# A minibinder against a Rhodobacterales phosphatase domain protein

The target is the phosphotyrosine protein phosphatase I domain-containing protein from Rhodobacterales.

Target sequence: MAPMGFHNPNNDAILPPMRVLFVCTANKLRSPTAEDVFRDFPGIEAVSAGTDSVAPNPLTQELVGSADLIFAMETHHRERIRKKYKQRPTDNRIITLYIPDEYERGDPELIALLKDKVEPRLTSILSAS

Starting binder: QNLPPLSPEEEREAEELYRDPEFRRELAEYFGQPLTYEQFRQEYAAARRNGDEELMDFFRRMLRRIRERERQQ

Co-folded model of the target and the binder:
């Protein structure tokens, strides 16, 4: 189903969703939980990746370059992105969440942290566009 | 991943900055969220290690402000 509410009133065509990339190390716990939580958030397409080369979805130049917004779980994930990938969002679109590697996938406390930290940023960015 | 090492002088500067309430407010505005000392310490180390001149300029300006204010007290 197309994301609801992402419509440009000066153009009758439905705009493509904003691509939001969640990044952690292993891509098994934190970033997939974020992808699950925000899968149906209006106006975005949520994806997740890992900085580890053996992650289920390893970070690539294509993933970074196609993202409109990146949420990195920790500082070192953001710095890895900045060091390794020339084509990337501007720094104000690569946001560090400071969520440590202490949660199982789908942990209710992790879900609450993700909603608290991510939703205000999405709402702010989407309303300004 | 382990925290990047800071020299004793760098540790003192990080503590000096973070102790100041005005710095903590400005830091939160810069990052769009409040940071704990450990989170700030990670950002301070990353900026120095990676040569993030914009962020280092911010830290230098704040440190100069703190030291000037303390000299005038």
């Amino acid at each position: 189903m197309a994301p609801m509410g992402f419509h440009n009133p000066n153009n009758d065509a439905i705009l493509p969703p904003m691509r939001v990339l969640f990044v952690c190390t292993a891509n098994k716990l934190r970033s997939p939980t974020a992808e699950d939580v925000f899968r149906d958030f209006p106006g975005i397409e949520a994806v997740s990746a890992g900085t580890d080369s053996v992650a289920p979805n390893p970070l690539t130049q294509e993933l970074v370059g196609s993202a409109d917004l990146i949420f990195a779980m920790e500082t070192h994930h953001r710095e890895r992105i900045r060091k390794k990938y020339k084509q990337r969002p501007t720094d104000n679109r690569i946001i560090t969440l400071y969520i440590p590697d202490e949660y199982e996938r789908g942990d209710p406390e992790l879900i609450a942290l993700l909603k608290d930290k991510v939703e205000p940023r999405l709402t702010s960015i989407l309303s300004a566009s | 991943q382990n925290l990047p090492p800071l020299s004793p002088e760098e540790e003192r500067e990080a503590e000096e900055l973070y102790r100041d309430p005005e710095f903590r407010r400005e830091l939160a505005e810069y990052f769009g969220q409040p940071l704990t000392y450990e989170q700030f310490r990670q950002e301070y180390a990353a900026a120095r290690r990676n040569g993030d001149e914009e962020l280092m300029d911010f830290f230098r300006r704040m440190l100069r402000r703190i030291r000037e204010r303390e000299r005038q007290q």

All structures and binding effects here are computed predictions, not measurements.

## Binder helix 3 and the target's Thr75, Glu79 and Tyr98

Round 1 makes T36S, Q42H and A46H together, and they appear to boost predicted binding greatly. On binder helix 3, Gln42 only grazes the target's Thr75, whereas His42 hydrogen-bonds to it. Ala46 rests against the target's Glu79, while His46 also reaches Thr75 and hydrogen-bonds to Glu79. Loop position 36 has no lasting contact either way.

The pose shifts too. The binder's Phe31 now meets the target's Arg78, its Gln33 moves from the target's Tyr98 to Ile95, and its Glu54 pairs with the target's Arg82. Binder Glu43 loses its salt bridge to Arg78, and binder Asn50 its hydrogen bond to Glu79. Histidine, with a ring that can both pack and hydrogen-bond, plausibly suits this polar patch, but no change is isolated. All three carry forward in the current lead.

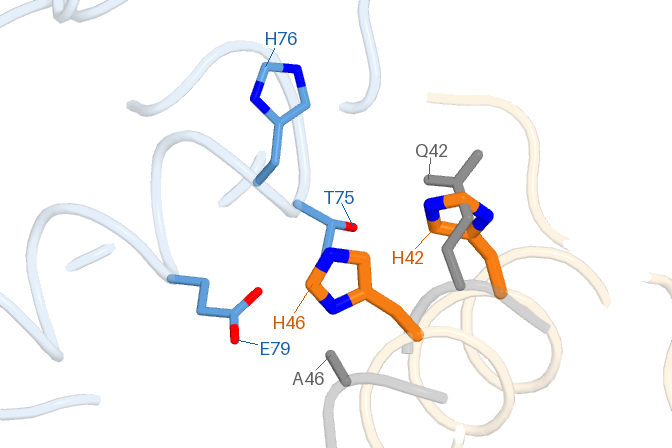
A46H and Q42H near target Thr75, His76 and Glu79, with old side chains gray, new ones orange and target residues blue. In every panel, a dashed line is a polar contact in that particular model; some don't hold up in repeat predictions, and the text doesn't count them.

In round 2, Q39N decreases the binder's predicted affinity. Both amides lie against the target's Tyr98 from helix 3. With the shorter one, binder Glu43 regains its salt bridge to target Arg78, but binder His46 loses its hydrogen bond to target Glu79. My guess is that reach at position 39 affects how the helix sits. Gln39 stays.

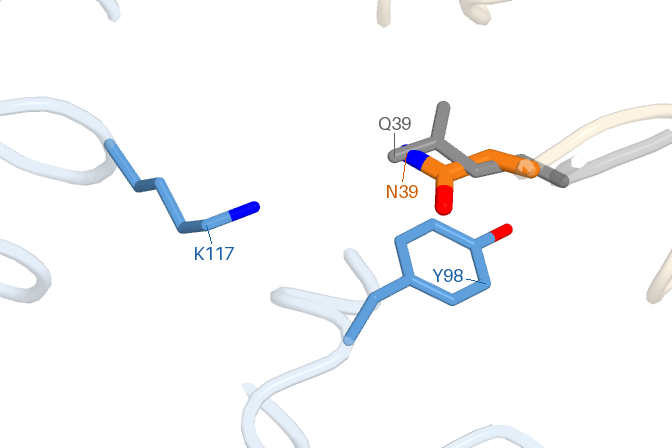
Q39N with target Tyr98 and Lys117.

With E38R in round 3, the modelled binder appears to bind far less tightly. Glu38, on helix 3, has no persistent target contact, yet the variant cannot be placed reliably. The contacts don't explain the cost of this charge reversal, which is dropped.

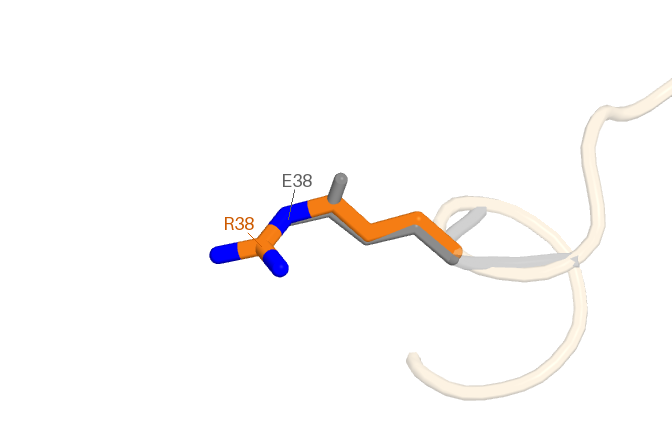
E38R laid onto the lead's pose, with no target residue close enough to draw.

With Q39E, H42R and H46D in round 4, the binder is expected to bind much less tightly. No dependable pose emerges. The changes replace the helix 3 side chains that meet the target's Tyr98, Thr75 and Glu79. Aspartate facing Glu79 could be repelled, though any of the three may contribute. The lead is unchanged.

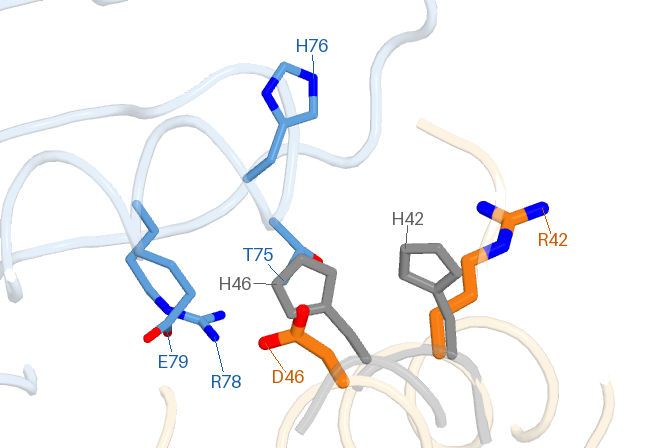
H46D and H42R with target Thr75, His76, Arg78 and Glu79.

## The binder loop after helix 2 and its neighbours

Should round 5's G32D be adopted, the target is predicted to be held far more weakly. Gly32 sits in the loop and makes a backbone hydrogen bond with the target's Arg121, while the variant's placement is uncertain. An acid near arginine sounds attractive, but this turn may need glycine's small size or backbone freedom. Gly32 stays.

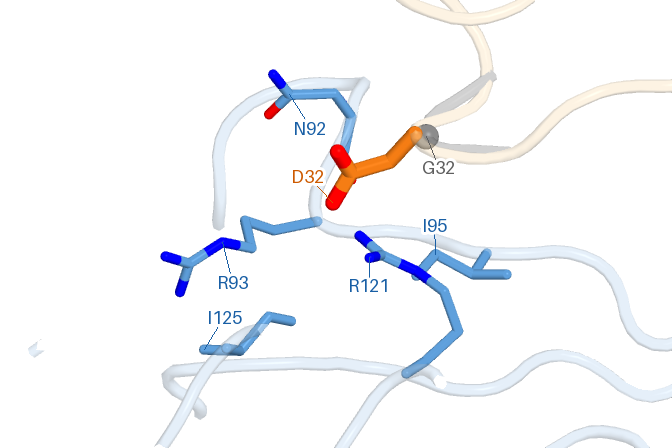
G32D laid onto the lead's pose, near target Asn92, Ile95 and Arg121.

Round 6 combines Q1S, G32T and H46K, which appear to compromise computed binding severely. In the lead, the binder's N-terminal Gln1 only brushes the target's Glu74 and His76, so losing the loop glycine or the binder's His46 seems the likelier cause. Lysine could in principle pair with target Glu79, but there is no trustworthy pose to show it. None is kept.

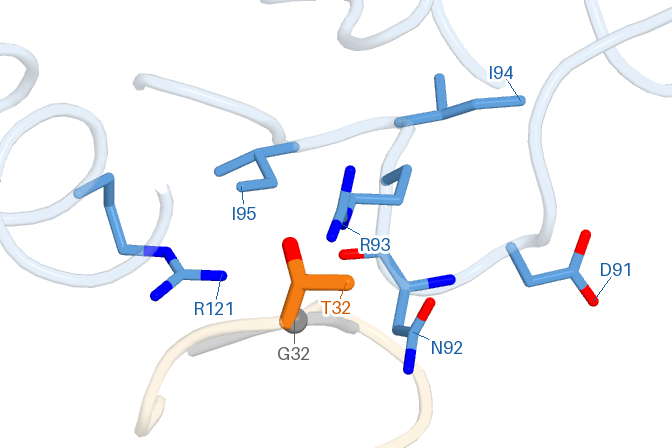
G32T overlaid on the lead's pose, near target Asn92, Ile95 and Arg121.

In round 7, E29Y, Q39L and N50W sharply decrease predicted affinity. In the lead, Glu29 on helix 2 hydrogen-bonds to the target's Asn92, Gln39 leans on its Tyr98, and Asn50 on helix 3 skims its Glu79 and Lys83. More hydrophobic side chains may suit these mostly polar surroundings poorly, but the variant has no reliable pose to check. The lead stands.

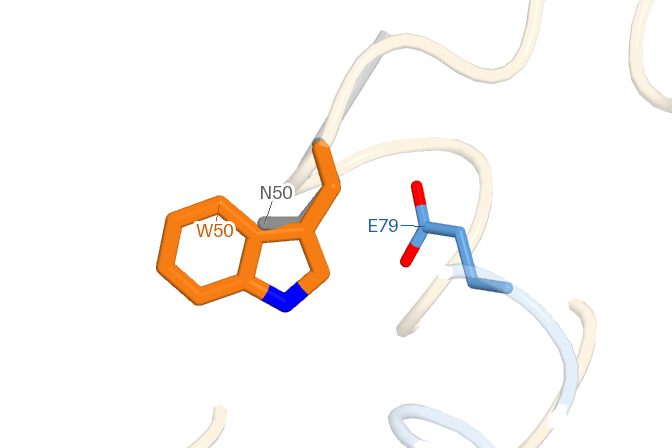
N50W laid onto the lead's pose, with target Glu79.

With Q33G, L35Q and H46E in round 8, the modelled binder appears to bind much less tightly, and its position is unresolved. Glycine removes the loop side chain that touches the target's Ile95 and hydrogen-bonds to its Thr96 backbone. Glutamine replaces a hydrophobic contact with target Tyr98, and glutamate brings like charge toward target Glu79. Each could hurt, and all are discarded.

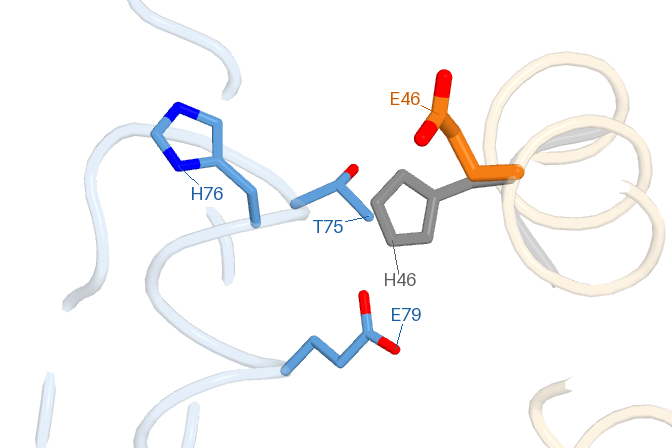
H46E overlaid on the lead's pose, with target Thr75, His76 and Glu79.

With L35Y alone in round 9, the binder is expected to bind far less tightly. Leu35 nestles against the target's Tyr98 from the loop, whereas the tyrosine variant finds no convincing placement. The space may fit a compact aliphatic group better than a long ring with a polar tip. Leu35 stays.

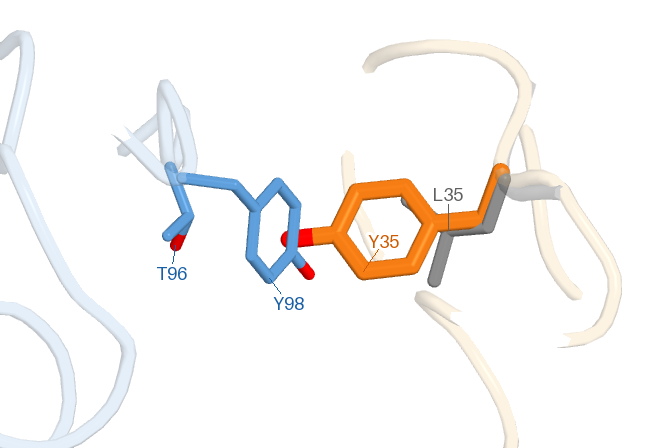
L35Y laid onto the lead's pose, with target Thr96 and Tyr98.

## The target-facing sides of binder helices 2 and 3

Should round 10's Q39D be adopted, the target is predicted to be held much more weakly. Asp39 still touches the target's Tyr98. As with asparagine, binder Glu43 recovers its salt bridge to target Arg78 while binder His46 loses its hydrogen bond to target Glu79. This time binder Glu54 also loses its salt bridge to target Arg82. Since Asp and Asn are similar in size, charge probably adds to the cost of shortening. Gln39 remains.

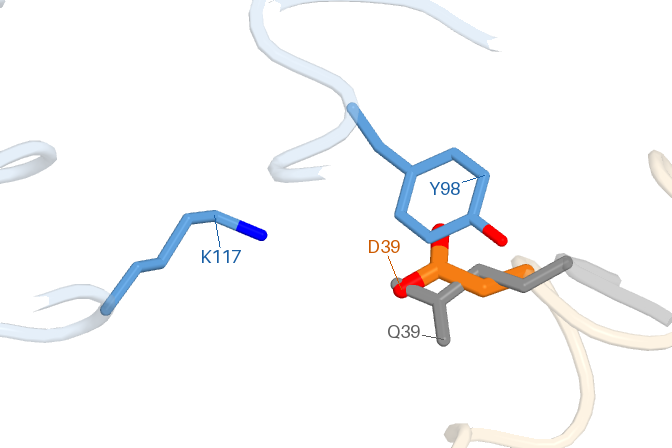
Q39D with target Tyr98 and Lys117.

Round 11 tries H46E alone, and it appears to compromise predicted binding badly. The ring that contacts the target's Thr75 and hydrogen-bonds to its Glu79 is gone, and no credible pose remains. Repulsion from Glu79 is a reasonable inference, consistent with the acids at this position in rounds 4 and 8, though it cannot explain round 6's lysine variant. His46 stays.

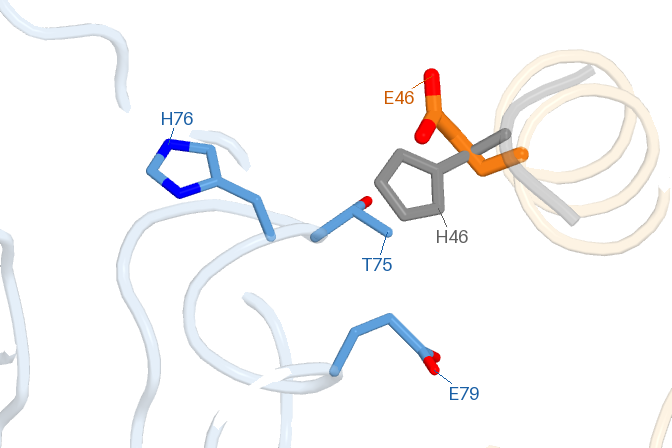
H46E with target Thr75, His76 and Glu79.

In round 12, Y30F, H42R and H46D greatly decrease computed affinity and leave the pose uncertain. Tyr30, on helix 2, has a backbone hydrogen bond with the target's Arg78 and also hydrogen-bonds to its Arg82. Phenylalanine lacks the hydroxyl, but the same histidine replacements appear in round 4, so I wouldn't blame Y30F on this evidence. Nothing carries forward.

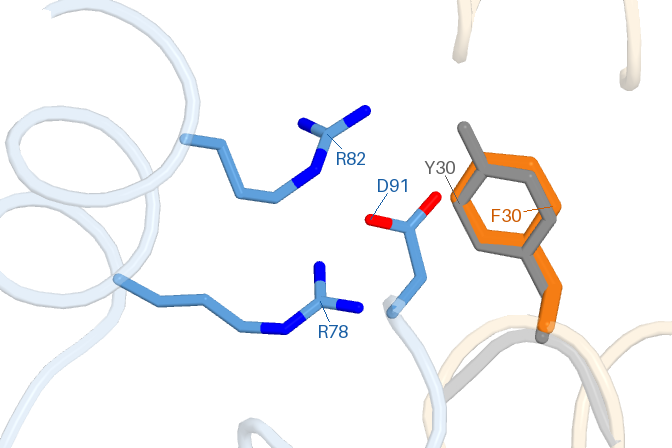
Y30F overlaid on the lead's pose, with target Arg78, Arg82 and Asp91.

With E43F in round 13, the modelled binder appears to bind far less tightly. Glu43, on helix 3, sits against the target's Thr75 and Tyr98 and hydrogen-bonds to both. A phenyl ring is bulkier and cannot replace those bonds, which may be why the variant has no dependable placement. Glu43 is retained.

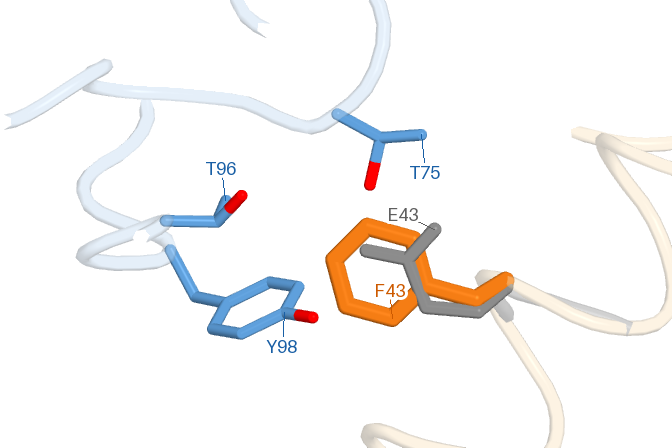
E43F laid onto the lead's pose, with target Thr75, Thr96 and Tyr98.

With F31Y, E43Q and H46M in round 14, the binder is expected to bind much less tightly. Tyrosine adds a hydroxyl to the helix 2 ring lying against target Arg78. Glutamine neutralizes the partner of target Thr75 and Tyr98, and methionine cannot donate a side-chain hydrogen bond to target Glu79. With no reliable pose and three simultaneous changes, the causes can't be separated. The lead holds.

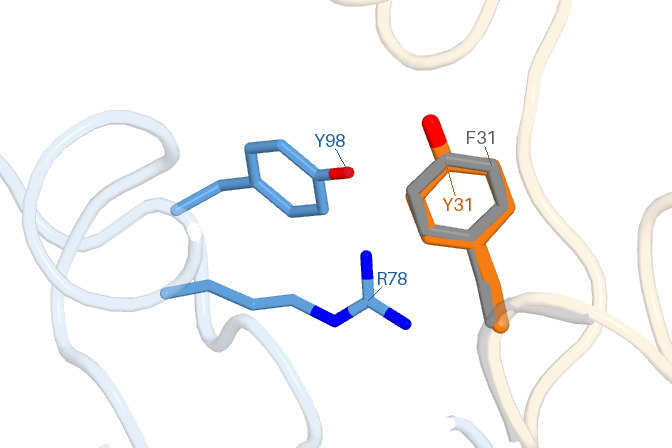
F31Y overlaid on the lead's pose, with target Arg78 and Tyr98.

## Where binder helix 2 meets the loop

Should round 15's G32E, Q33Y and D52Y be adopted, the target is predicted to be held far more weakly. The variant, whose position is unresolved, replaces the loop residues that bond to the target's Arg121 and Thr96. In a later binder loop, removing Asp52 takes a like charge away from target Glu79 but sacrifices a salt bridge with target Arg82. Losing glycine may be enough, judging by round 5. The set is dropped.

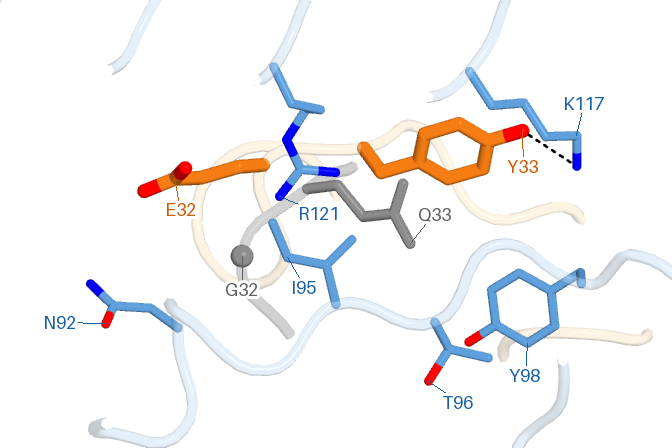
Q33Y and G32E near target Ile95, Thr96, Tyr98 and Arg121.

Round 16 makes Y30T, which appears to boost predicted binding. On helix 2, Thr30 keeps the backbone hydrogen bond with the target's Arg78 and gives up tyrosine's bond to its Arg82. Those contacts don't explain the gain, although a smaller side chain might fit more easily. This variant becomes the current lead.

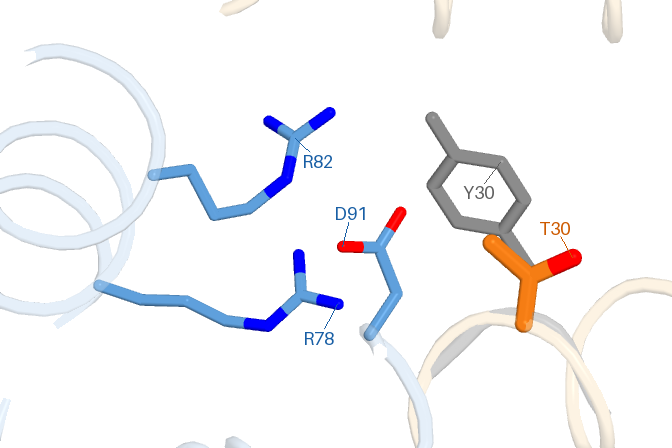
Y30T with target Arg78, Arg82 and Asp91.

## The interface as a whole

The best design carries Y30T, T36S, Q42H and A46H. It is predicted to bind far better than the start, with a confidently modelled interface.

Final binder: QNLPPLSPEEEREAEELYRDPEFRRELAETFGQPLSYEQFRHEYAHARRNGDEELMDFFRRMLRRIRERERQQ

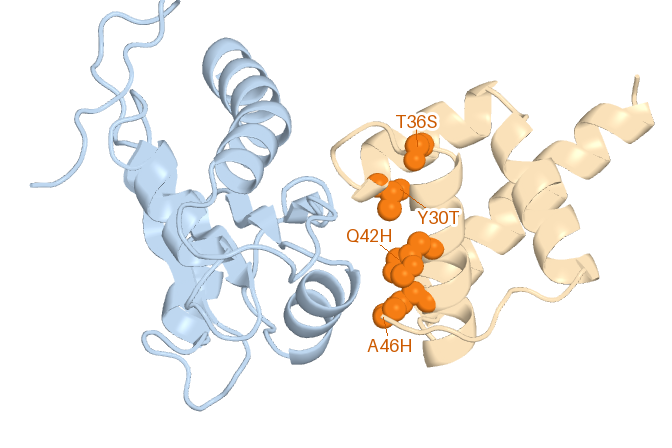
The final complex, with the target pale blue, the binder pale orange and side chains that differ from the start as orange spheres.

The predictions favor a polar face on binder helix 3: histidines at 42 and 46 against the target's Thr75, with His46 also bonding to its Glu79, and glutamate at 43 bridging its Thr75 and Tyr98. That tyrosine is best served by binder Leu35 and the longer amide of Gln39.

Around helix 2, they favor binder Thr30 and Phe31 beside target Arg78, followed by Gly32 at target Arg121 and Gln33 along target Ile95 and Thr96. The binder's Asp52 and Glu54 pair with target Arg82. Positions 31, 33, 42, 52 and 54 are never changed alone, so their roles are less certain.

The predictions disfavor acids at binder positions 32 and 46, Asn or Asp at 39, tyrosine at 35 and phenylalanine at 43. They also disfavor arginine at 38, so a position without a lasting contact is not automatically free to change.